Mutating a nanobody against an F420-dependent oxidoreductase

The nanobody covered a surface where strands bearing hydrophobic side chains met a cluster of basic residues, the end of a helix and the loop that follows it. This surface belonged to a TIGR03618 family F420-dependent PPOX class oxidoreductase from Acidimicrobiia. All structures and binding outcomes described here were predicted, not measured.

Target sequence: MALDPDVKAFATGGKNFAALTTMLPSGQPSTHLMWVDADDDYVLINTETGRQKFRNIEHDARVTVTVWDETNPYRYVEARGSVQETVTGPEARAHIDACAKRYMEVDDYPNPIETERVILKIAVDRVHKFNV

Starting nanobody, numbered sequentially rather than by an antibody scheme: QVQLVESGGGSVQAGGSLRLSCAASGYTLSIYATAWFRQAPGKGDERVAVISSSGGSTNYADSVKGRFTISQDNAKNTVYLQMNSLKPEDTALYYCASKPLDPDVDDYINWGQGTQVTVSS

Backbone model:
Amino acid sequence: MALDPDVKAFATGGKNFAALTTMLPSGQPSTHLMWVDADDDYVLINTETGRQKFRNIEHDARVTVTVWDETNPYRYVEARGSVQETVTGPEARAHIDACAKRYMEVDDYPNPIETERVILKIAVDRVHKFNV
Amino acid sequence: QVQLVESGGGSVQAGGSLRLSCAASGYTLSIYATAWFRQAPGKGDERVAVISSSGGSTNYADSVKGRFTISQDNAKNTVYLQMNSLKPEDTALYYCASKPLDPDVDDYINWGQGTQVTVSS
């Protein structure tokens, strides 16, 4: 299903942060702030395979991604869905470099990578919009 | 390559002052928070001061509050620790570390080698 245009606009807009909610094995929701992106079909989040949030989605792929407008936090979108695909390797490296260019204004992601960069491709089933 | 290089350590009498420098290369300070840590002989690491990437927010350990000041000079890509009213218990290896403005990273990931500060009574 094609991604909602407002979700895509928020996810790709400026330096907006997302709140990513995943489910711990216990069922407890866990929310972390993340950089966020999107293509025509998916919300995209880049992380490492060694992070707890990655282990959470391996156990339960359901996620919520909420993105607010950095210039007006009274405007946001909530995307509820699931991680449908994960991508590692050169594509994941290119993507974290592009994120670093957007958010940090550097050409390449400068930080050590301890495990493996991974793109979470999130299919969105439900959208809630506030002042959008 | 991301690197942090400390300088300005040395020996000083109690009550004296020193200014430490942490020169960053391979990145700009605007994308990292920087902290100074110290390790005294036989003791664990202590974070003594933190400065935000913007330079607008600082935080200090109680043991140094009012005596130490952290600052940064973005043109020189350098973070400073001004240490006044030094006491013998401030004797330690001082080193800087940086934490990126990447919300997926919850730890200091770049570390300097350190500069020794010795305060004699």

In the starting model, binder CDR3 reached across the strands, the basic cluster and the loop, while I31 and Y32 of CDR1 rested on target M104. Each candidate was made from the best design so far, called the parent sequence, and compared with it.

The first candidate carried D104A in CDR3. The aspartate had touched target M34, hydrogen-bonded to T47 and formed salt bridges with R51, K53 and R117. The mutation was predicted to be strongly deleterious. No reliable complex emerged, probably because alanine could neither pair with the basic cluster nor accept a side-chain hydrogen bond.

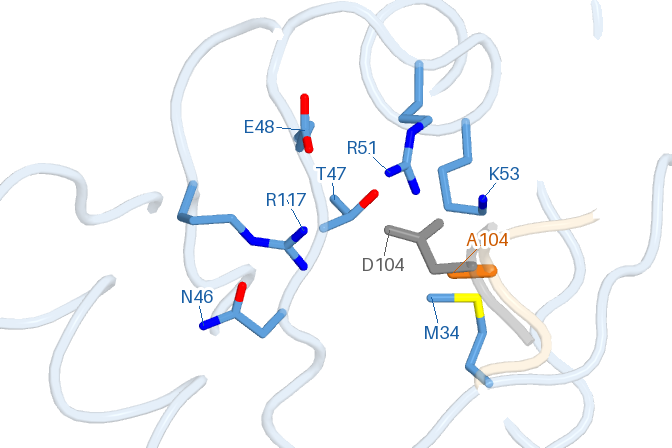
D104A near target T47, R51, K53 and R117, with the old side chain gray, the new one orange and target residues blue. Dashes in these pictures mark polar contacts in a single prediction; only those that persist from model to model count as bonds in the text.

P100T+L101R altered a CDR3 proline lying against target N111 and a leucine that grazed target W35. This candidate was predicted to bind better and became the parent sequence. T100 hydrogen-bonded to target N111, R101 leaned on target M104, and binder Y27 gained contacts with target V106, D108 and P110. Binder I31 left M104, and D104 lost its bridge to target R117. The new polar contacts may have helped, but neither mutation was tested alone here.

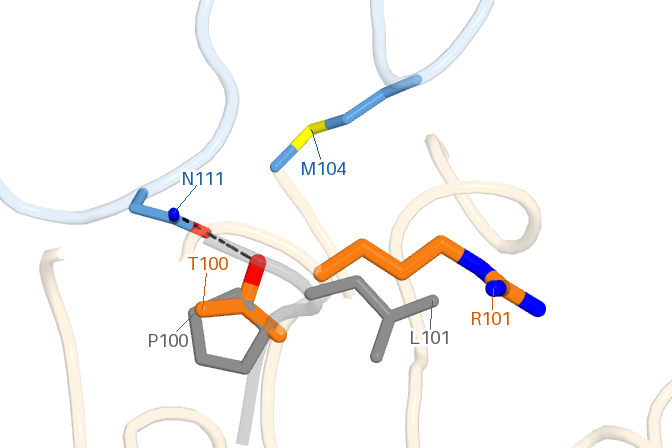
P100T+L101R beside target M104 and N111.

In L29V+V105Q, both original residues made only light contact: L29 of CDR1 with target M104, E105 and V106, and V105 of CDR3 with target R51, Y109 and N111. Predicted binding was much weaker. The replacements also touched only lightly, while binder R101 lost target M104 and D104 regained target R117. These contacts did not explain so large a drop.

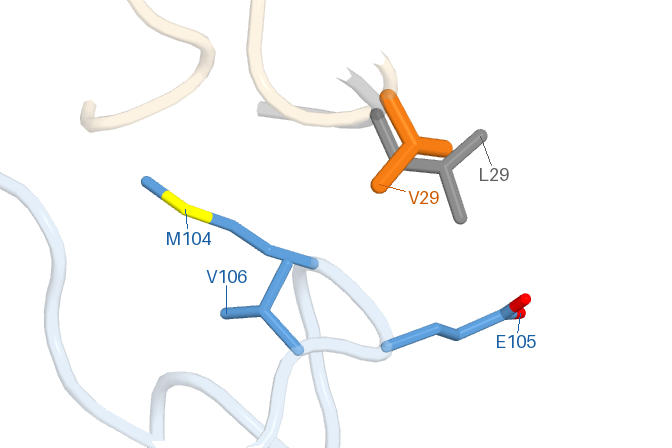
L29V beside target M104, E105 and V106.

Y27T+V105A shortened the same valine and replaced the CDR1 tyrosine, which lay on target V106 and P110 and hydrogen-bonded to D108. The pair was far inferior by the score. T27 made no lasting contact, and A105 only brushed target R51 and N111. Losing the tyrosine's contacts or the valine's possible support of CDR3 could have been responsible.

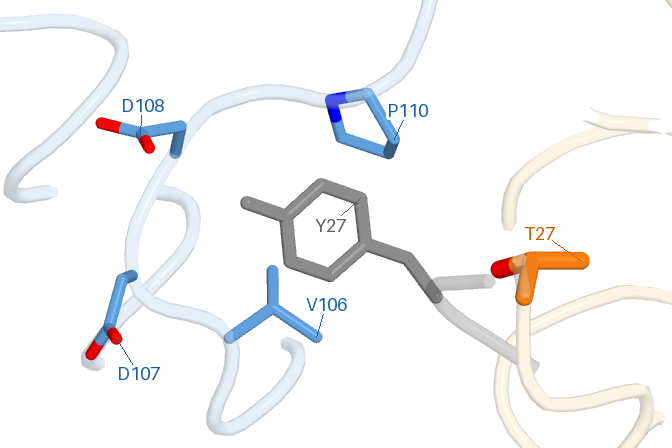
Y27T with target V106, D107, D108 and P110.

P103G removed the CDR3 proline ring nestled against target F17, L33, M34 and W35. By the model, this candidate was far less likely to bind, and it could not be placed with confidence. Glycine presumably left the hydrophobic patch uncovered and loosened the loop.

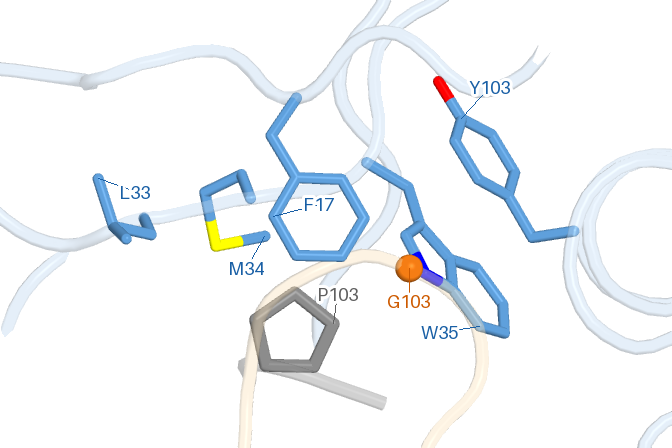
P103G laid onto the parent's pose, near target F17, L33, M34 and W35.

T100Q lengthened the binder residue that touched and hydrogen-bonded to target N111. The candidate was predicted to bind much worse. No dependable binding orientation was found. Glutamine can also form hydrogen bonds, but since proline and threonine had both fitted, the position probably needed a compact residue.

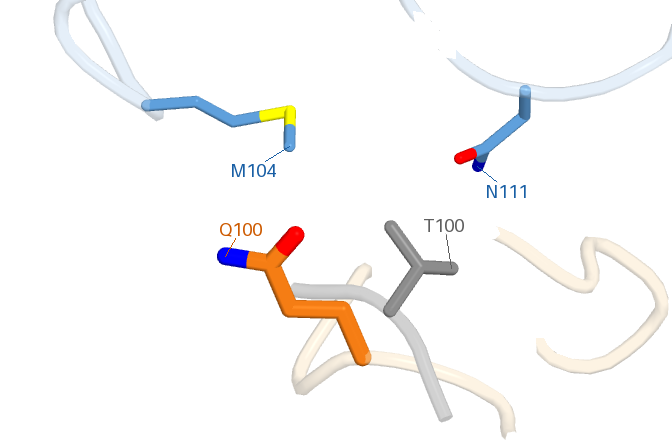
T100Q near target M104 and N111.

D107G replaced a binder CDR3 aspartate that had no persistent contact with the target. The mutation was predicted to be beneficial and was carried forward. Glycine made no steady contact either, although binder Y27 now packed against target D108. The effect was probably indirect, through greater backbone freedom or the removal of a negative charge.

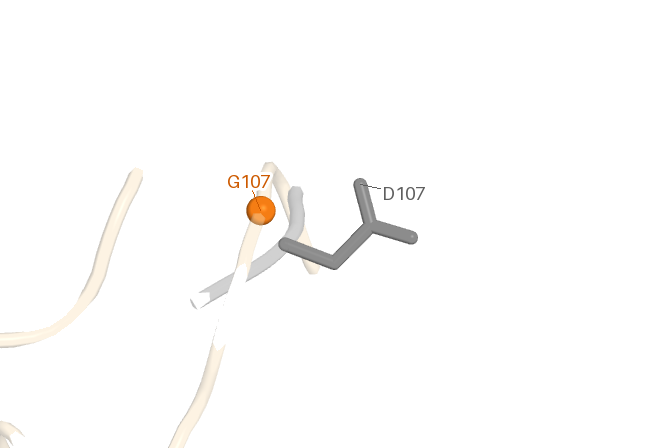
D107G in the binder, with no target residue close enough to be drawn.

R101L restored the original leucine in place of the arginine resting on target M104. The change was predicted to be about neutral, and the parent sequence kept R101. Leucine also touched M104 and added a backbone hydrogen bond to target W35. In CDR1, I31 and Y32 engaged target E105 and M104, while Y27 lost target D108 and P110. Gains and losses apparently balanced, which suggested that P100T had contributed more to the earlier double mutation.

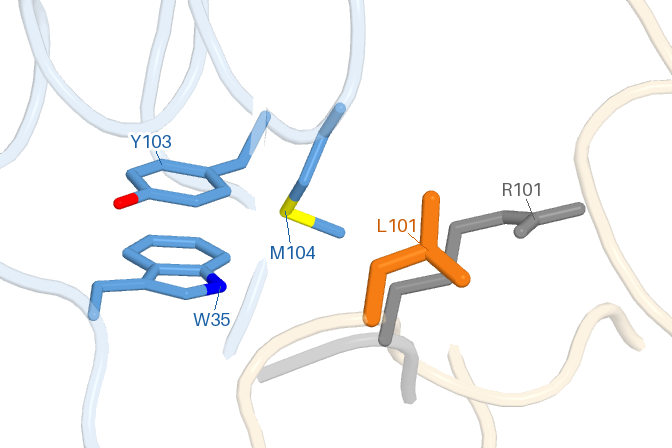
R101L among target W35, Y103 and M104.

S30L enlarged a CDR1 serine that sat against target M104. Predicted binding became much weaker. Leucine reached both target M104 and P110, but binder Y27 lost its hydrogen bond and packing with target D108. The extra bulk may have shifted CDR1 unfavorably despite the added hydrophobic contact.

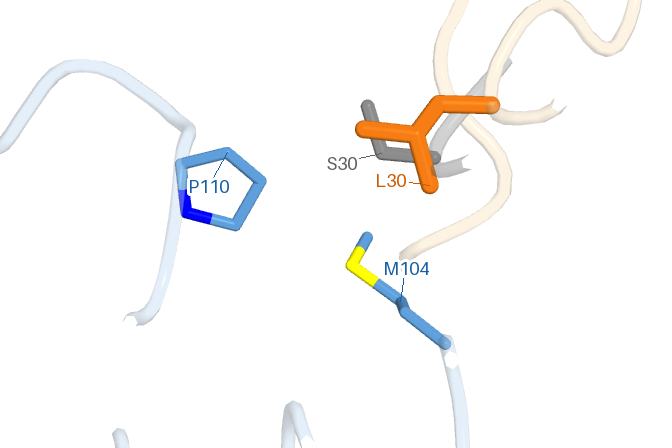
S30L beside target M104 and P110.

Y27L+R101V put aliphatic residues in place of the tyrosine on target V106, D108 and P110 and the arginine on target M104. The candidate was far inferior by the score and gave no trustworthy complex. Leucine lacked the tyrosine's hydroxyl, and beta-branched valine might have distorted CDR3, but their effects could not be separated.

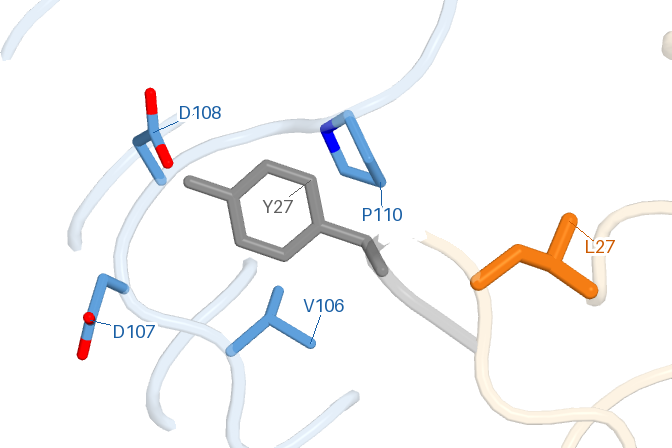
Y27L laid onto the parent's pose, near target V106, D108 and P110.

Y27S+R101K exchanged the same tyrosine on the target loop and arginine on target M104 for serine and lysine. It was predicted to bind better and became the parent sequence. S27 retained only target P110, K101 grazed target W35 and M104, and binder D102 stopped packing on target Y109 while keeping its hydrogen bond. The thinner contacts did not explain the gain, but the result showed that the tyrosine was dispensable in this setting.

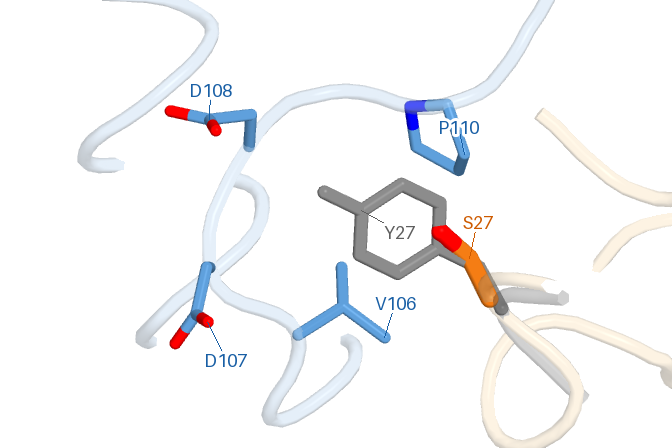
Y27S with target V106, D107, D108 and P110.

S30K+I109P changed the serine on target M104 and a CDR3 isoleucine on target N111. The model rated this pair much less likely to bind. K30 hydrogen-bonded to the backbone of target M104 and reached V106, and P109 touched target N111 and P112, but binder S27 lost target P110. Bulk at position 30 or backbone strain from proline may have outweighed the new contacts.

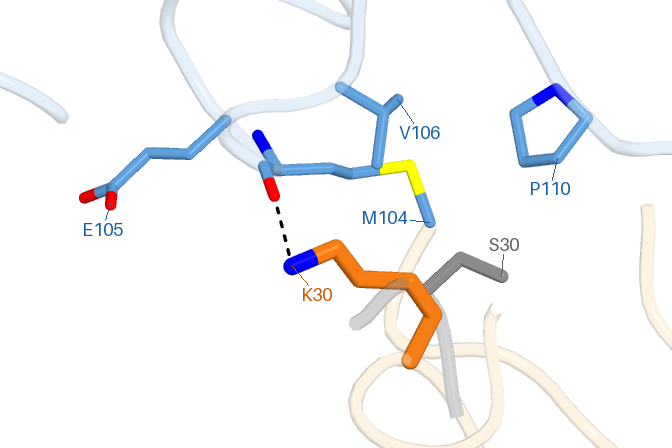
S30K near target M104, E105, V106 and P110.

D102N+P103S altered the binder aspartate that touched target W35 and hydrogen-bonded to Y109, along with the proline on the hydrophobic patch. Together they were predicted to be highly deleterious. No convincing placement remained. A polar serine probably suited the patch poorly, in keeping with P103G, while the effect of neutralizing D102 stayed unknown.

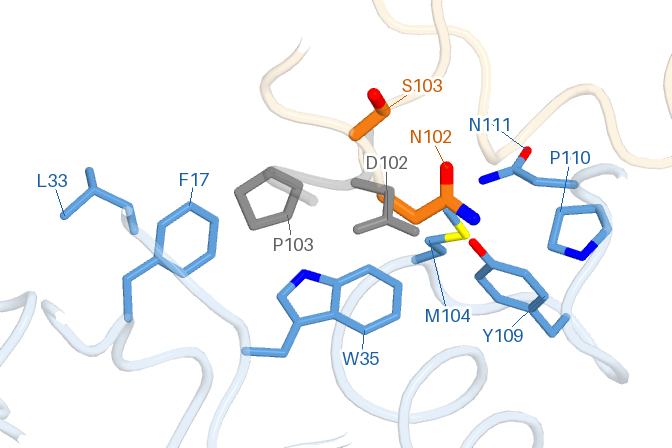
D102N+P103S laid onto the parent's pose, near target F17, L33, W35 and Y109.

K101F+D104Y introduced aromatic rings at the lysine skimming target W35 and M104 and the aspartate paired with target R51 and K53. Predicted binding was far weaker, and the model settled on no reliable complex. Lost salt bridges were a plausible cause, although this pair did not isolate them.

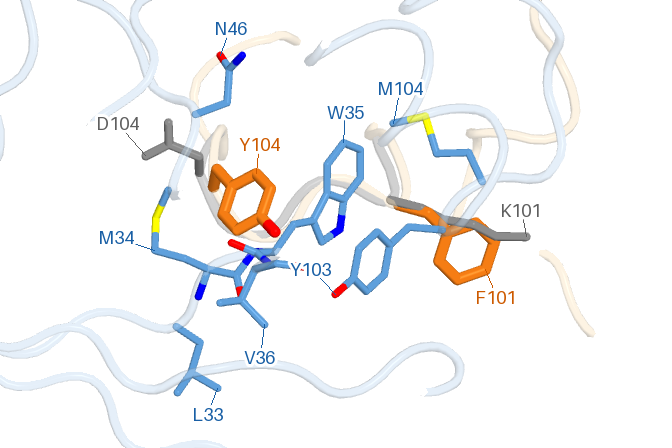
K101F+D104Y laid onto the parent's pose, near target M34, W35, N46 and M104.

D104Y alone replaced that aspartate, with its salt bridges and its hydrogen bond to target T47. This candidate was predicted to bind much worse, again without a credible binding orientation. Tyrosine was thus sufficient for a large loss without K101F. Since both a small and a large uncharged residue fared badly, the carboxylate itself probably mattered.

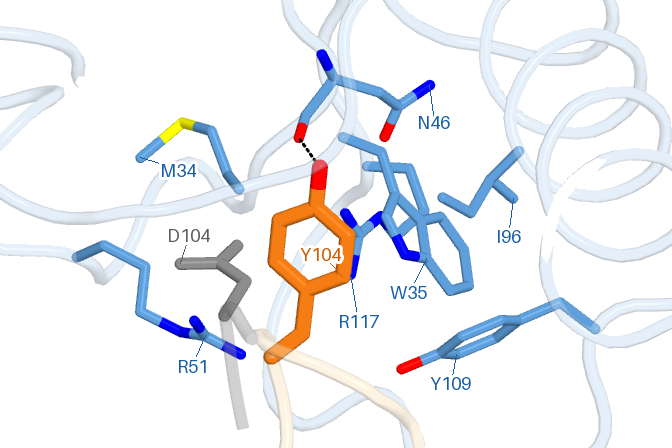
D104Y among target M34, W35, R51, Y109 and R117.

S30I+P103Y enlarged both the serine on target M104 and the proline on target F17, L33, M34 and W35. By the score it was greatly inferior, and its placement was uncertain. Tyrosine may have been too large for the proline's niche, though isoleucine could also have crowded CDR1.

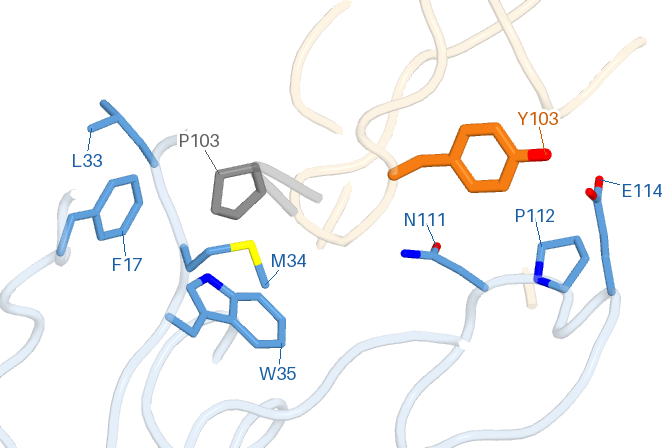
P103Y laid onto the parent's pose, near target F17, L33, M34 and W35.

L29P replaced the CDR1 leucine that brushed target M104, E105 and V106. Predicted binding was essentially unchanged, so the parent sequence stood. Proline packed against target V106, a peripheral contact that apparently added little.

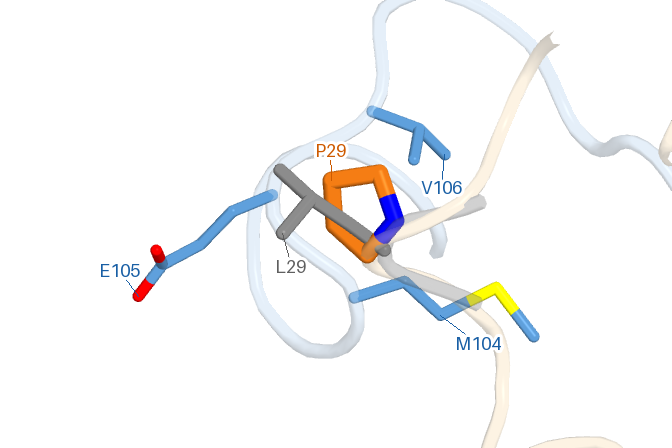
L29P beside target M104, E105 and V106.

The best design overall carried Y27S+P100T+L101K+D107G relative to the start. It was predicted to bind far better than the starting nanobody, and its interface was modelled with confidence.

Final sequence: QVQLVESGGGSVQAGGSLRLSCAASGSTLSIYATAWFRQAPGKGDERVAVISSSGGSTNYADSVKGRFTISQDNAKNTVYLQMNSLKPEDTALYYCASKTKDPDVDGYINWGQGTQVTVSS

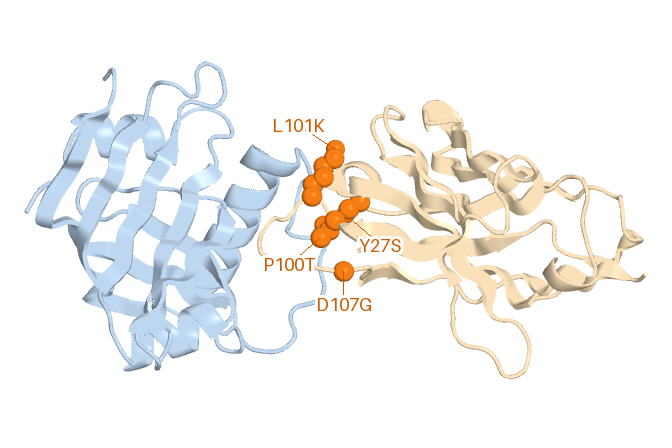
The final complex, with the target pale blue, the binder pale orange and side chains that differ from the start as orange spheres.

Against this target, the predictions favored an interface carried by CDR3. They called for proline at binder position 103 on target F17, L33, M34 and W35, and aspartate at 104 facing target T47, R51 and K53. Position 100 suited a compact residue, with threonine hydrogen-bonding to target N111. Binder D102, on target W35 and Y109, and binder I109, on N111, added support but were never mutated alone. Glycine was preferred to aspartate at binder position 107, and position 101 accommodated leucine, arginine or lysine. In CDR1, the best design placed serines at 27 and 30 against target P110 and M104. The predictions disfavored replacing binder P103 or D104, lengthening residue 100 and adding bulk at 30, and both double mutants involving binder V105 fared poorly. Extra contacts alone did not ensure stronger predicted binding.